# Antibody Fv variants against VacJ

Target, VacJ from Burkholderiales: MPVEPRFIANRVVAIVVPKAPFVTWINSVDSAPGMALTLEQASENANAFLVPASGSDPDAAAKRWLQKHWQVIFERMLEDWYVDERLWPQGRTLKLFKEWCEIRMHSIVLDCAEAPISYED

Starting Fv, with heavy and light chains each numbered sequentially: VH: EVQLVQSGAEVKKPGSSVKVSCKASGGSTINLIFSWVRQAPGQGLEWMGVIYVYNGKTDYAQKFQGRVTITADESTSTAYMELSSLRSEDTAVYYCARVGQYGGSFTMEYWGQGTLVTVSS VL: NFMLTQPHSVSESPGKTVTISCTRSSGSIIFGNKQWYQQRPGSAPTTVIYRFDQRPSGVPDRFSGSIDSSSNSASLTISGLKTEDEADYYCQSTSLRSYKSVFGGGTKLTVL

Here is the predicted structure of the unmutated complex.
């Protein structure tokens, strides 16, 4: 029996979608013929991050968290494509992160399950 | 054009070890990721493990944990797979594969020709 | 750990459509990217689908991949079947964040 959806009180979902500069970088690092990735392909199944958010304004809290910790998100995005860190853009800044990634924030998150979240590692 | 050339066929006695080599040539030498897969006669593909050449990180299938060692030499773009305590059921064609640029998909984009290892008493 | 189950064999006539299933034994099929490989006798495998539904360059668009969460399975569909498609087909699941991989048992496709 499905459970009535419940609001998640202490998380915001950030969906992080590659933008054109990111796709250009992916394709430039390994130029194998006929393997060029399109923006549409890179945007499929975009990563969803559960971002800590608490207090009376979860959206503002999540934005502050991202302002402080954008590097861990950007590095995860880069590692999904190339694990060799020497291939990553150097001199990474928050500005570069925002140029390469669109961040879609969703502060209303509903859980339809009774069971606790489980993790695979 | 990327080519993976493996060492030649081997005949081994039970209880001994085998070390198969796999040299990559003809393509990018960055982001080298090698995987090893075996195929017993008339059987399917069986994943054995993977190595990221850049940092030496490995992961092994549980079935082979403790018996398999995968190593690499970044300077020669060569991976090695050593399987110890050989049994007759280890008779198989051993393939190396290079994981392509598709990020976390770990698509085995390029495959070696295979190395037949025969274990007989 | 989990297993991926494929039918042992499938057959179909030229010009028709065949679907090969790949069912995950435990945990959700959506965890881990899915790849499909084609292997002809005496040859190393080649990729026909990666990352669930993407085709490498040179693979005809009559090859497609899909996911069905209700049956906990991935599928390879080959439309407009040609005799050259006769081969063994393997699904593979890879973790999104770990280096572990699992292959299905393989499916022999016969084109009659």
């Amino acid at each position: 029996m499905p459970v009535e959806p419940r609001f998640i009180a202490n998380r915001v979902v950030a969906i992080v979608v590659p933008k054109a500069p990111f796709v250009t970088w992916i394709n430039s690092v390994d130029s194998a013929p006929g393997m060029a990735l399109t923006l549409e392909q890179a945007s499929e199944n975009a990563n969803a991050f559960l971002v800590p958010a608490s207090g009376s304004d979860p959206d503002a809290a999540a934005k502050r968290w991202l302002q402080k910790h954008w590097q861990v998100i950007f590095e995860r995005m880069l590692e999904d494509w190339y694990v060799d860190e020497r291939l990553w853009p150097q001199g990474r800044t928050l500005k570069l992160f925002k140029e390469w990634c669109e961040i879609r924030m969703h502060s209303i998150v509903l859980d339809c399950a009774e069971a606790p979240i489980s993790y695979e590692d | 054009e990327v080519q993976l050339v493996q060492s030649g066929a081997e005949v081994k006695k039970p209880g001994s070890s085998v070390k198969v080599s796999c040299k990559a040539s003809g393509g990018s030498t960055i982001n080298l990721i090698f995987s090893w897969v075996r195929q017993a006669p008339g059987q399917g593909l069986e994943w054995m493990g993977v190595i990221y050449v850049y940092n030496g990180k490995t992961d092994y299938a549980q079935k082979f944990q403790g018996r398999v060692t995968i190593t690499a030499d970044e300077s020669t773009s060569t991976a090695y797979m050593e399987l110890s305590s050989l049994r007759s059921e280890d008779t198989a064609v051993y393939y190396c594969a290079r994981v392509g640029q598709y990020g976390g998909s770990f698509t085995m984009e390029y495959w070696g020709q295979g190395t037949l290892v025969t274990v007989s008493s | 750990n989990f297993m991926l189950t494929q039918p042992h064999s499938v057959s179909e006539s030229p010009g028709k459509t065949v679907t090969i299933s790949c069912t995950r034994s435990s945990g959700s099929i959506i965890f881990g990217n899915k790849q499909w490989y084609q292997q002809r006798p005496g040859s190393a495998p080649t990729t026909v689908i990666y990352r669930f539904d993407q085709r490498p360059s040179g693979v005809p668009d009559r090859f497609s991949g899909s996911i069905d969460s209700s049956s906990n399975s991935a599928s390879l569909t080959i439309s407009g079947l040609k005799t050259e498609d006769e081969a063994d087909y393997y699904c593979q699941s890879t973790s999104l964040r770990s280096y572990k991989s699992v292959f299905g048992g393989g499916t022999k496709l016969t084109v009659l």

All structures and binding outcomes described here were computed, and none was measured.

## Heavy CDR3 and light CDR3

Round 1 combined heavy T107Q with light R97S, and the pair was predicted to be strongly advantageous. The starting Fv could not be placed reliably on the target, whereas this variant could. Heavy Gln107 had no consistent partner and light Ser97 only grazed target Glu120, so the contacts did not explain the gain, and neither change could be credited alone. The variant became the baseline.

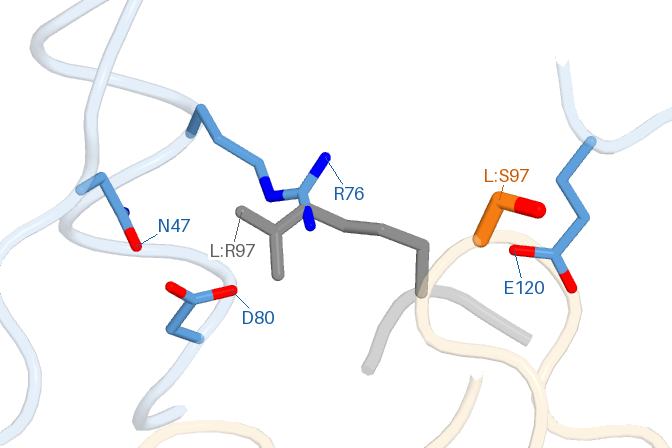
Light R97S, with the old side chain in gray, the new one in orange and target Asn47, Arg76, Asp80 and Glu120 in blue. The close-ups each come from a single predicted structure, whose polar contacts are dashed; the text goes by what most predictions agree on, which may be fewer bonds.

## The heavy loops around target Trp81 to Leu87

In round 2, heavy Y54N was predicted to be damaging. The tyrosine had rested against target Val83 and Asp84 and hydrogen-bonded to the Val83 backbone. Asparagine kept only the Asp84 contact, perhaps for lack of reach. Elsewhere, heavy Ile30 traded target Asp30 for Leu87, light Tyr99 picked up target Arg76 and Glu79, and light Arg51 lost its hydrogen bond to target Asn45.

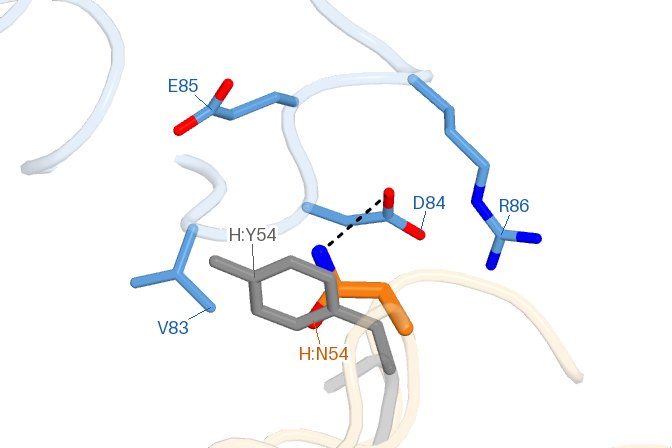
Heavy Y54N beside target Val83, Asp84, Glu85 and Arg86.

Heavy Y102T, in round 3, was predicted to be strongly damaging. The ring had lain against target Leu37 and Trp81, while threonine only brushed Trp81, probably leaving this hydrophobic patch uncovered. The backbone hydrogen bond between heavy Gly103 and target Asp80 also disappeared, as did the light Arg51 bond.

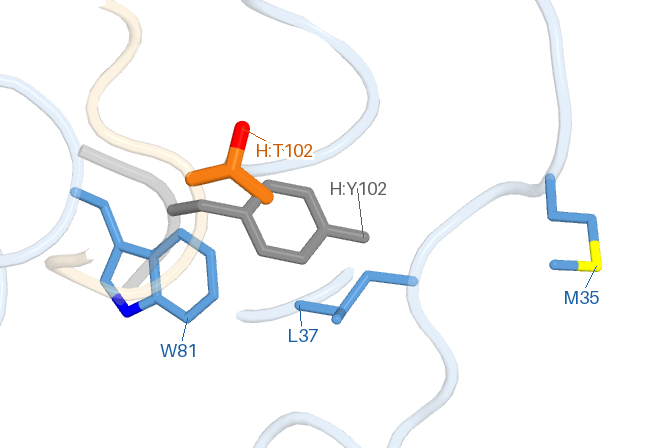
Heavy Y102T with target Met35, Leu37 and Trp81.

Round 4 tried heavy Y54R, a strongly damaging change by prediction. Where tyrosine had engaged target Val83 and Asp84, arginine left the complex without a dependable arrangement. A positive charge near acidic residues was apparently no substitute for the ring.

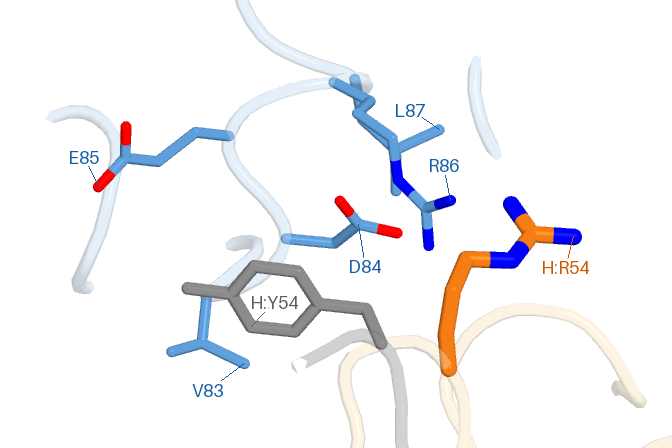
Heavy Y54R with target Val83 through Leu87.

For heavy I30L in round 5, the predicted effect was damaging. Isoleucine had contacted target Val29 and Asp30, but leucine met target Leu87 instead, and the light Arg51 bond was again lost. As the two side chains are isomers, their branching probably mattered.

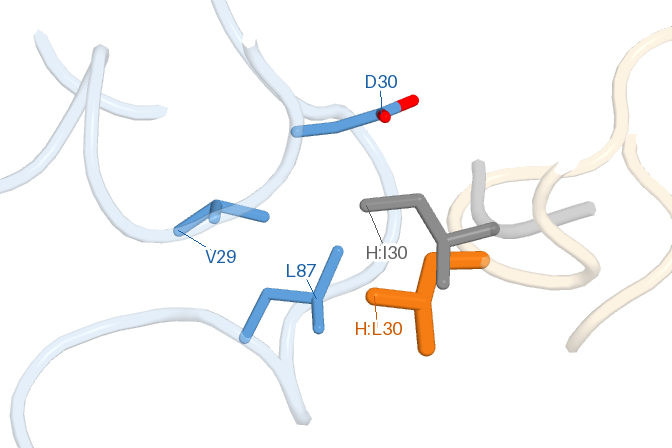
Heavy I30L among target Val29, Asp30 and Leu87.

## Light CDR3 near target Arg76

Round 6 introduced light Y99K, which was predicted to be tolerated. Packing against target Val83 gave way to a positive charge close to target Arg76. That looked unfavorable, so the contacts did not account for the neutral result. The baseline kept tyrosine.

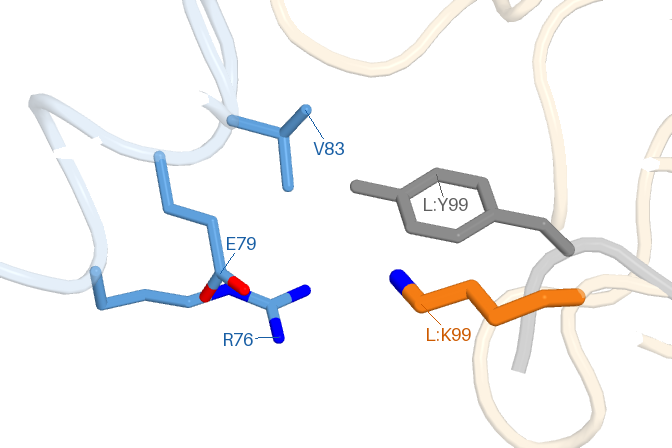
Light Y99K near target Arg76, Glu79 and Val83.

## The heavy loops at target Asp80 and Val83

Heavy Y54F and heavy G104Q came together in round 7 and were predicted to be strongly damaging. Phenylalanine still lay against target Val83 and Asp84 but lacked the hydroxyl that had bonded to the Val83 backbone. Heavy Gln104 kept glycine's backbone bond to target Asp80 and added packing and hydrogen bonding there. The extra contacts did not rescue the pair, and this round alone could not apportion the damage.

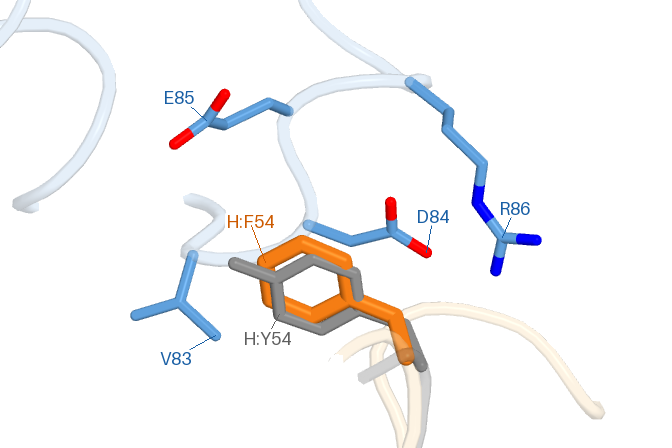
Heavy Y54F beside target Val83 through Arg86.

In round 8, heavy Y52V was predicted to be advantageous. Both side chains sat against target Val83, so the contacts offered no clear reason, although compact valine may have fitted the space more comfortably. The change entered the baseline.

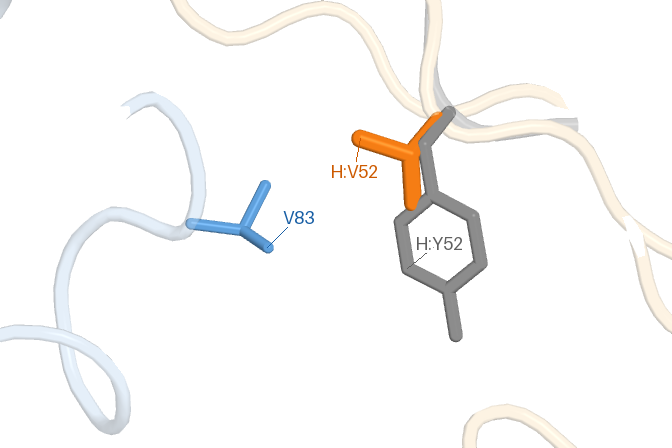
Heavy Y52V with target Val83.

Round 9 brought heavy N31I, predicted to be strongly damaging. Asparagine had nestled against target Tyr82 and Leu87 while hydrogen-bonding to the backbone of target Val83 and Asp84. With isoleucine, no reliable complex emerged. A hydrocarbon side chain cannot satisfy backbone polar groups, which suggested that the amide had been an anchor.

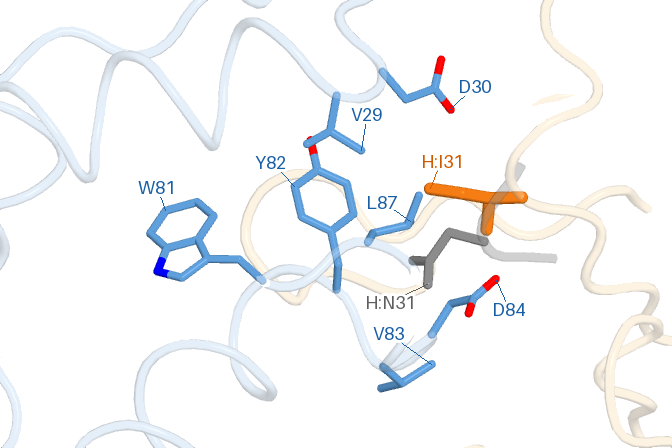
Heavy N31I with target residues including Tyr82, Val83, Asp84 and Leu87.

## Tyrosines facing the target

Light Y99V was predicted to be damaging in round 10. Tyrosine had reached target Val83, whereas valine made no lasting contact. Since lysine had given up the same packing without penalty, side-chain length or valine's branching may have mattered more than the ring.

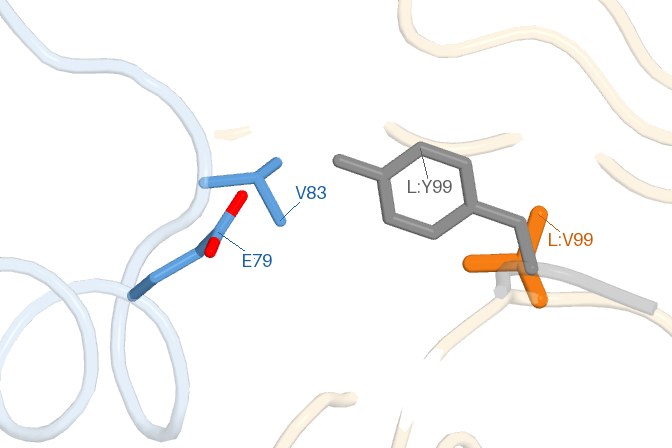
Light Y99V near target Glu79 and Val83.

Round 11 tested heavy Y102L, and the prediction was that it would be damaging. Like threonine, leucine lost target Leu37 and only skimmed Trp81, although light Tyr99 gained a hydrogen bond to target Glu79. Hydrophobicity alone seemed insufficient without a broad aromatic surface.

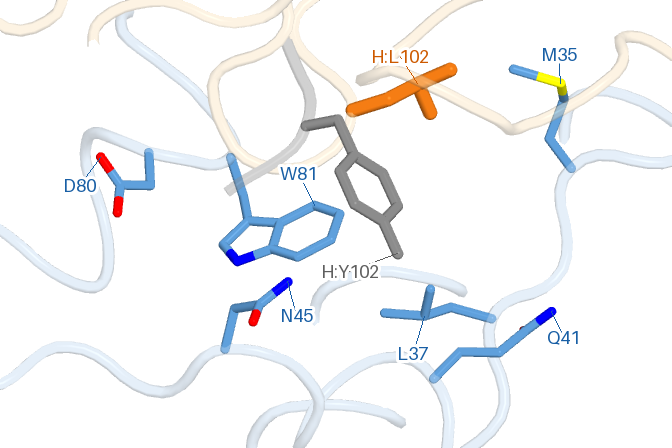
Heavy Y102L with target residues including Met35, Leu37 and Trp81.

Heavy Y54F, made alone in round 12, was predicted to be damaging. In this baseline the tyrosine lay against target Asp84 and Arg86, without its earlier backbone bond. Phenylalanine contacted target Val83, Asp84 and Glu85 instead. The hydroxyl may therefore have helped position the ring, but loss of the Val83 bond could not explain this result.

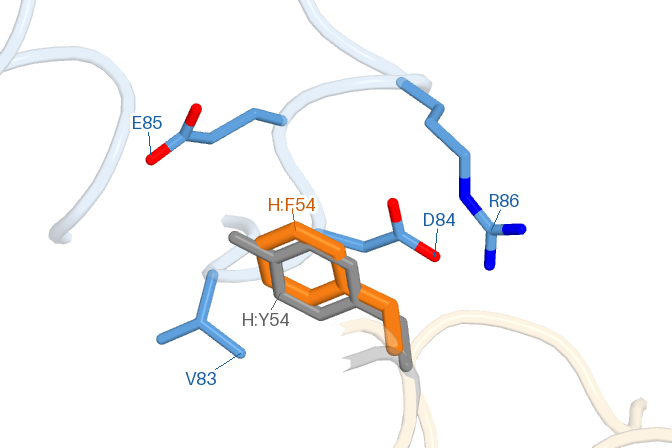
Heavy Y54F with target Val83, Asp84, Glu85 and Arg86.

## The CDR3 loops and the target's acidic residues

In round 13, light S98R was predicted to be tolerated. Serine had scarcely reached target Asp121. Arginine formed salt bridges with target Glu79 and Asp80 but also pressed against target Arg76, where repulsion may have cancelled the benefit. The change was not carried forward.

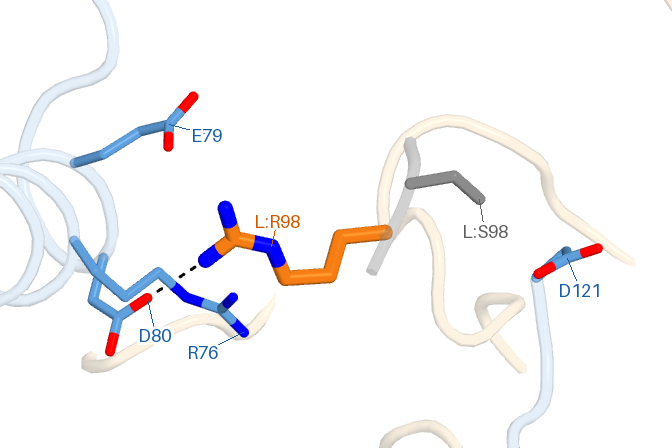
Light S98R among target Arg76, Glu79, Asp80 and Asp121.

Round 14 paired heavy G103H with light S97R, a combination predicted to be damaging. Histidine gained packing against target Leu37 and Trp81 but lost glycine's backbone hydrogen bond to target Asp80. The restored light Arg97 replaced faint contacts at target Glu120 and Asp121 with a salt bridge to Asp121. The lost bond was a plausible cause, though neither change was isolated.

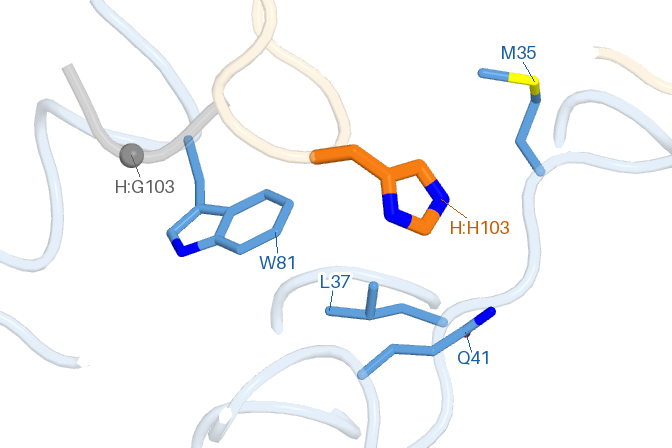
Heavy G103H, with the old binder laid onto the new pose, near target Met35, Leu37, Gln41 and Trp81.

## Light CDR1

Light K34V followed in round 15 and was predicted to be advantageous. Neither residue consistently touched the target, but hydrogen bonds appeared elsewhere: from heavy Gln101 to the target Asp80 backbone, from the light Ser97 backbone to target Glu120, and from light Tyr99 to target Glu79. Valine may have acted indirectly by settling the neighboring loops. This variant became the baseline.

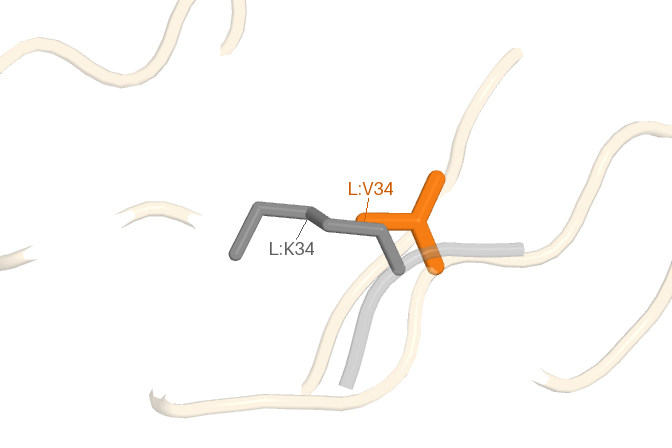
Light K34V, with no target residue close enough to be drawn.

## The CDR3 loops at target Asp80 and Glu120

Round 16 joined heavy Q101V to light S95Y, and together they were predicted to be tolerated. Glutamine had hydrogen-bonded to the backbone of target Glu79, Asp80 and Val83 and lain against Trp81, Tyr82 and Val83; valine retained only Trp81. Light Tyr95 replaced serine's hydrogen bond to target Glu120 with packing, while light Tyr99 lost its packing against target Glu79 and Val83. The contacts did not explain why these losses cost so little. Neither change was kept.

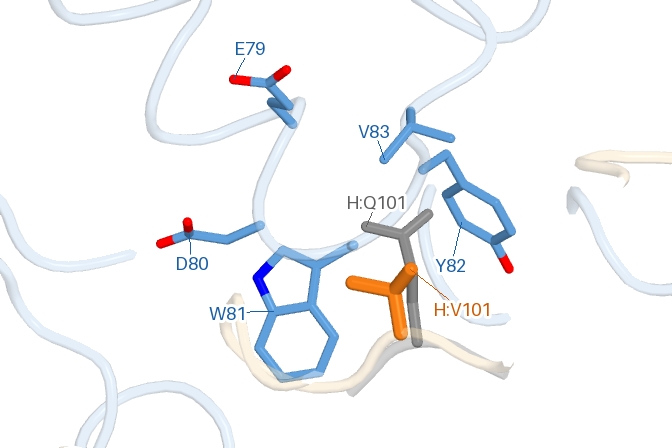
Heavy Q101V alongside target Glu79 through Val83.

Heavy G104A, in round 17, was predicted to be strongly damaging. Glycine's backbone hydrogen bond to target Asp80 gave way to a glancing contact. Glutamine had kept that bond in round 7, where the pair also fared poorly, so the loop may have needed glycine's small size or conformational freedom as well.

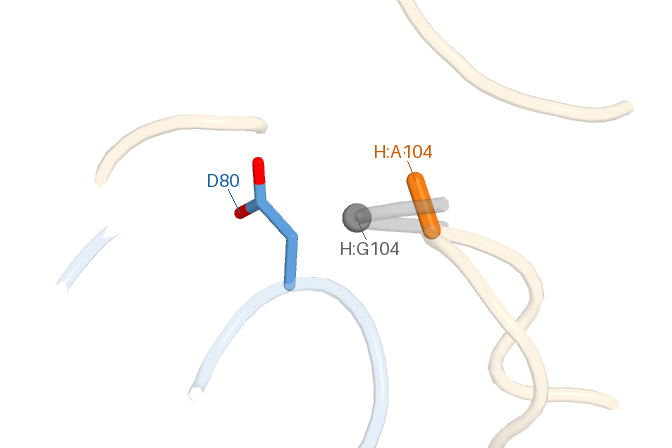
Heavy G104A beside target Asp80.

## The whole interface

The best design carried heavy Y52V and T107Q with light K34V and R97S, a set predicted to be strongly advantageous over the start, and its modelled interface was well defined.

Its sequence: VH: EVQLVQSGAEVKKPGSSVKVSCKASGGSTINLIFSWVRQAPGQGLEWMGVIVVYNGKTDYAQKFQGRVTITADESTSTAYMELSSLRSEDTAVYYCARVGQYGGSFQMEYWGQGTLVTVSS VL: NFMLTQPHSVSESPGKTVTISCTRSSGSIIFGNVQWYQQRPGSAPTTVIYRFDQRPSGVPDRFSGSIDSSSNSASLTISGLKTEDEADYYCQSTSLSSYKSVFGGGTKLTVL

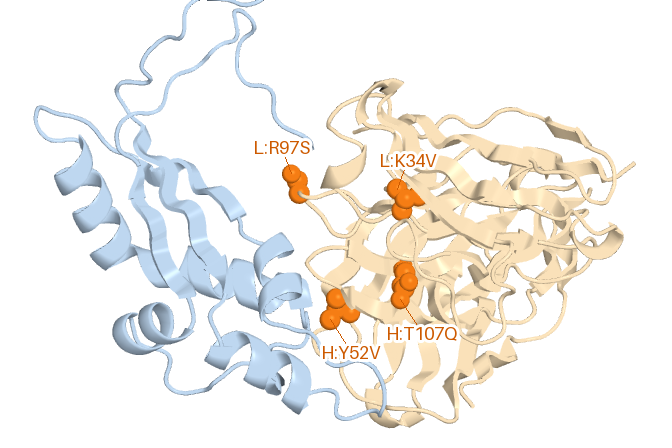
The final complex, with the target in pale blue, the binder in pale orange and side chains that differ from the start as orange spheres.

## What the predictions favored against VacJ

The modelled interface centered on target Glu79 to Leu87. The predictions favored asparagine at heavy 31 to bond with the target backbone, tyrosine at heavy 54 along target Asp84 to Arg86, and tyrosine at heavy 102 across target Leu37 and Trp81. They also favored isoleucine at heavy 30 against target Val29, compact valine at heavy 52 against target Val83, and glycine beside target Asp80 at heavy 104 and, less certainly, heavy 103. Heavy Gln101 was well connected but replaceable in the one pairing tried.

Light CDR3 engaged target Arg76, Glu79 and Glu120 and allowed more variation, with a long side chain preferred at light 99. Valine was favored over lysine at light 34, while the support for light Ser97 and heavy Gln107 came only from paired changes.

The predictions argued against replacing the tyrosines at heavy 54 and 102, making heavy 31 hydrophobic, or adding a side chain at heavy 104. They also gave no reason to chase the target's acidic residues with positive charge: no variant that added arginine or lysine improved predicted binding, even when salt bridges formed.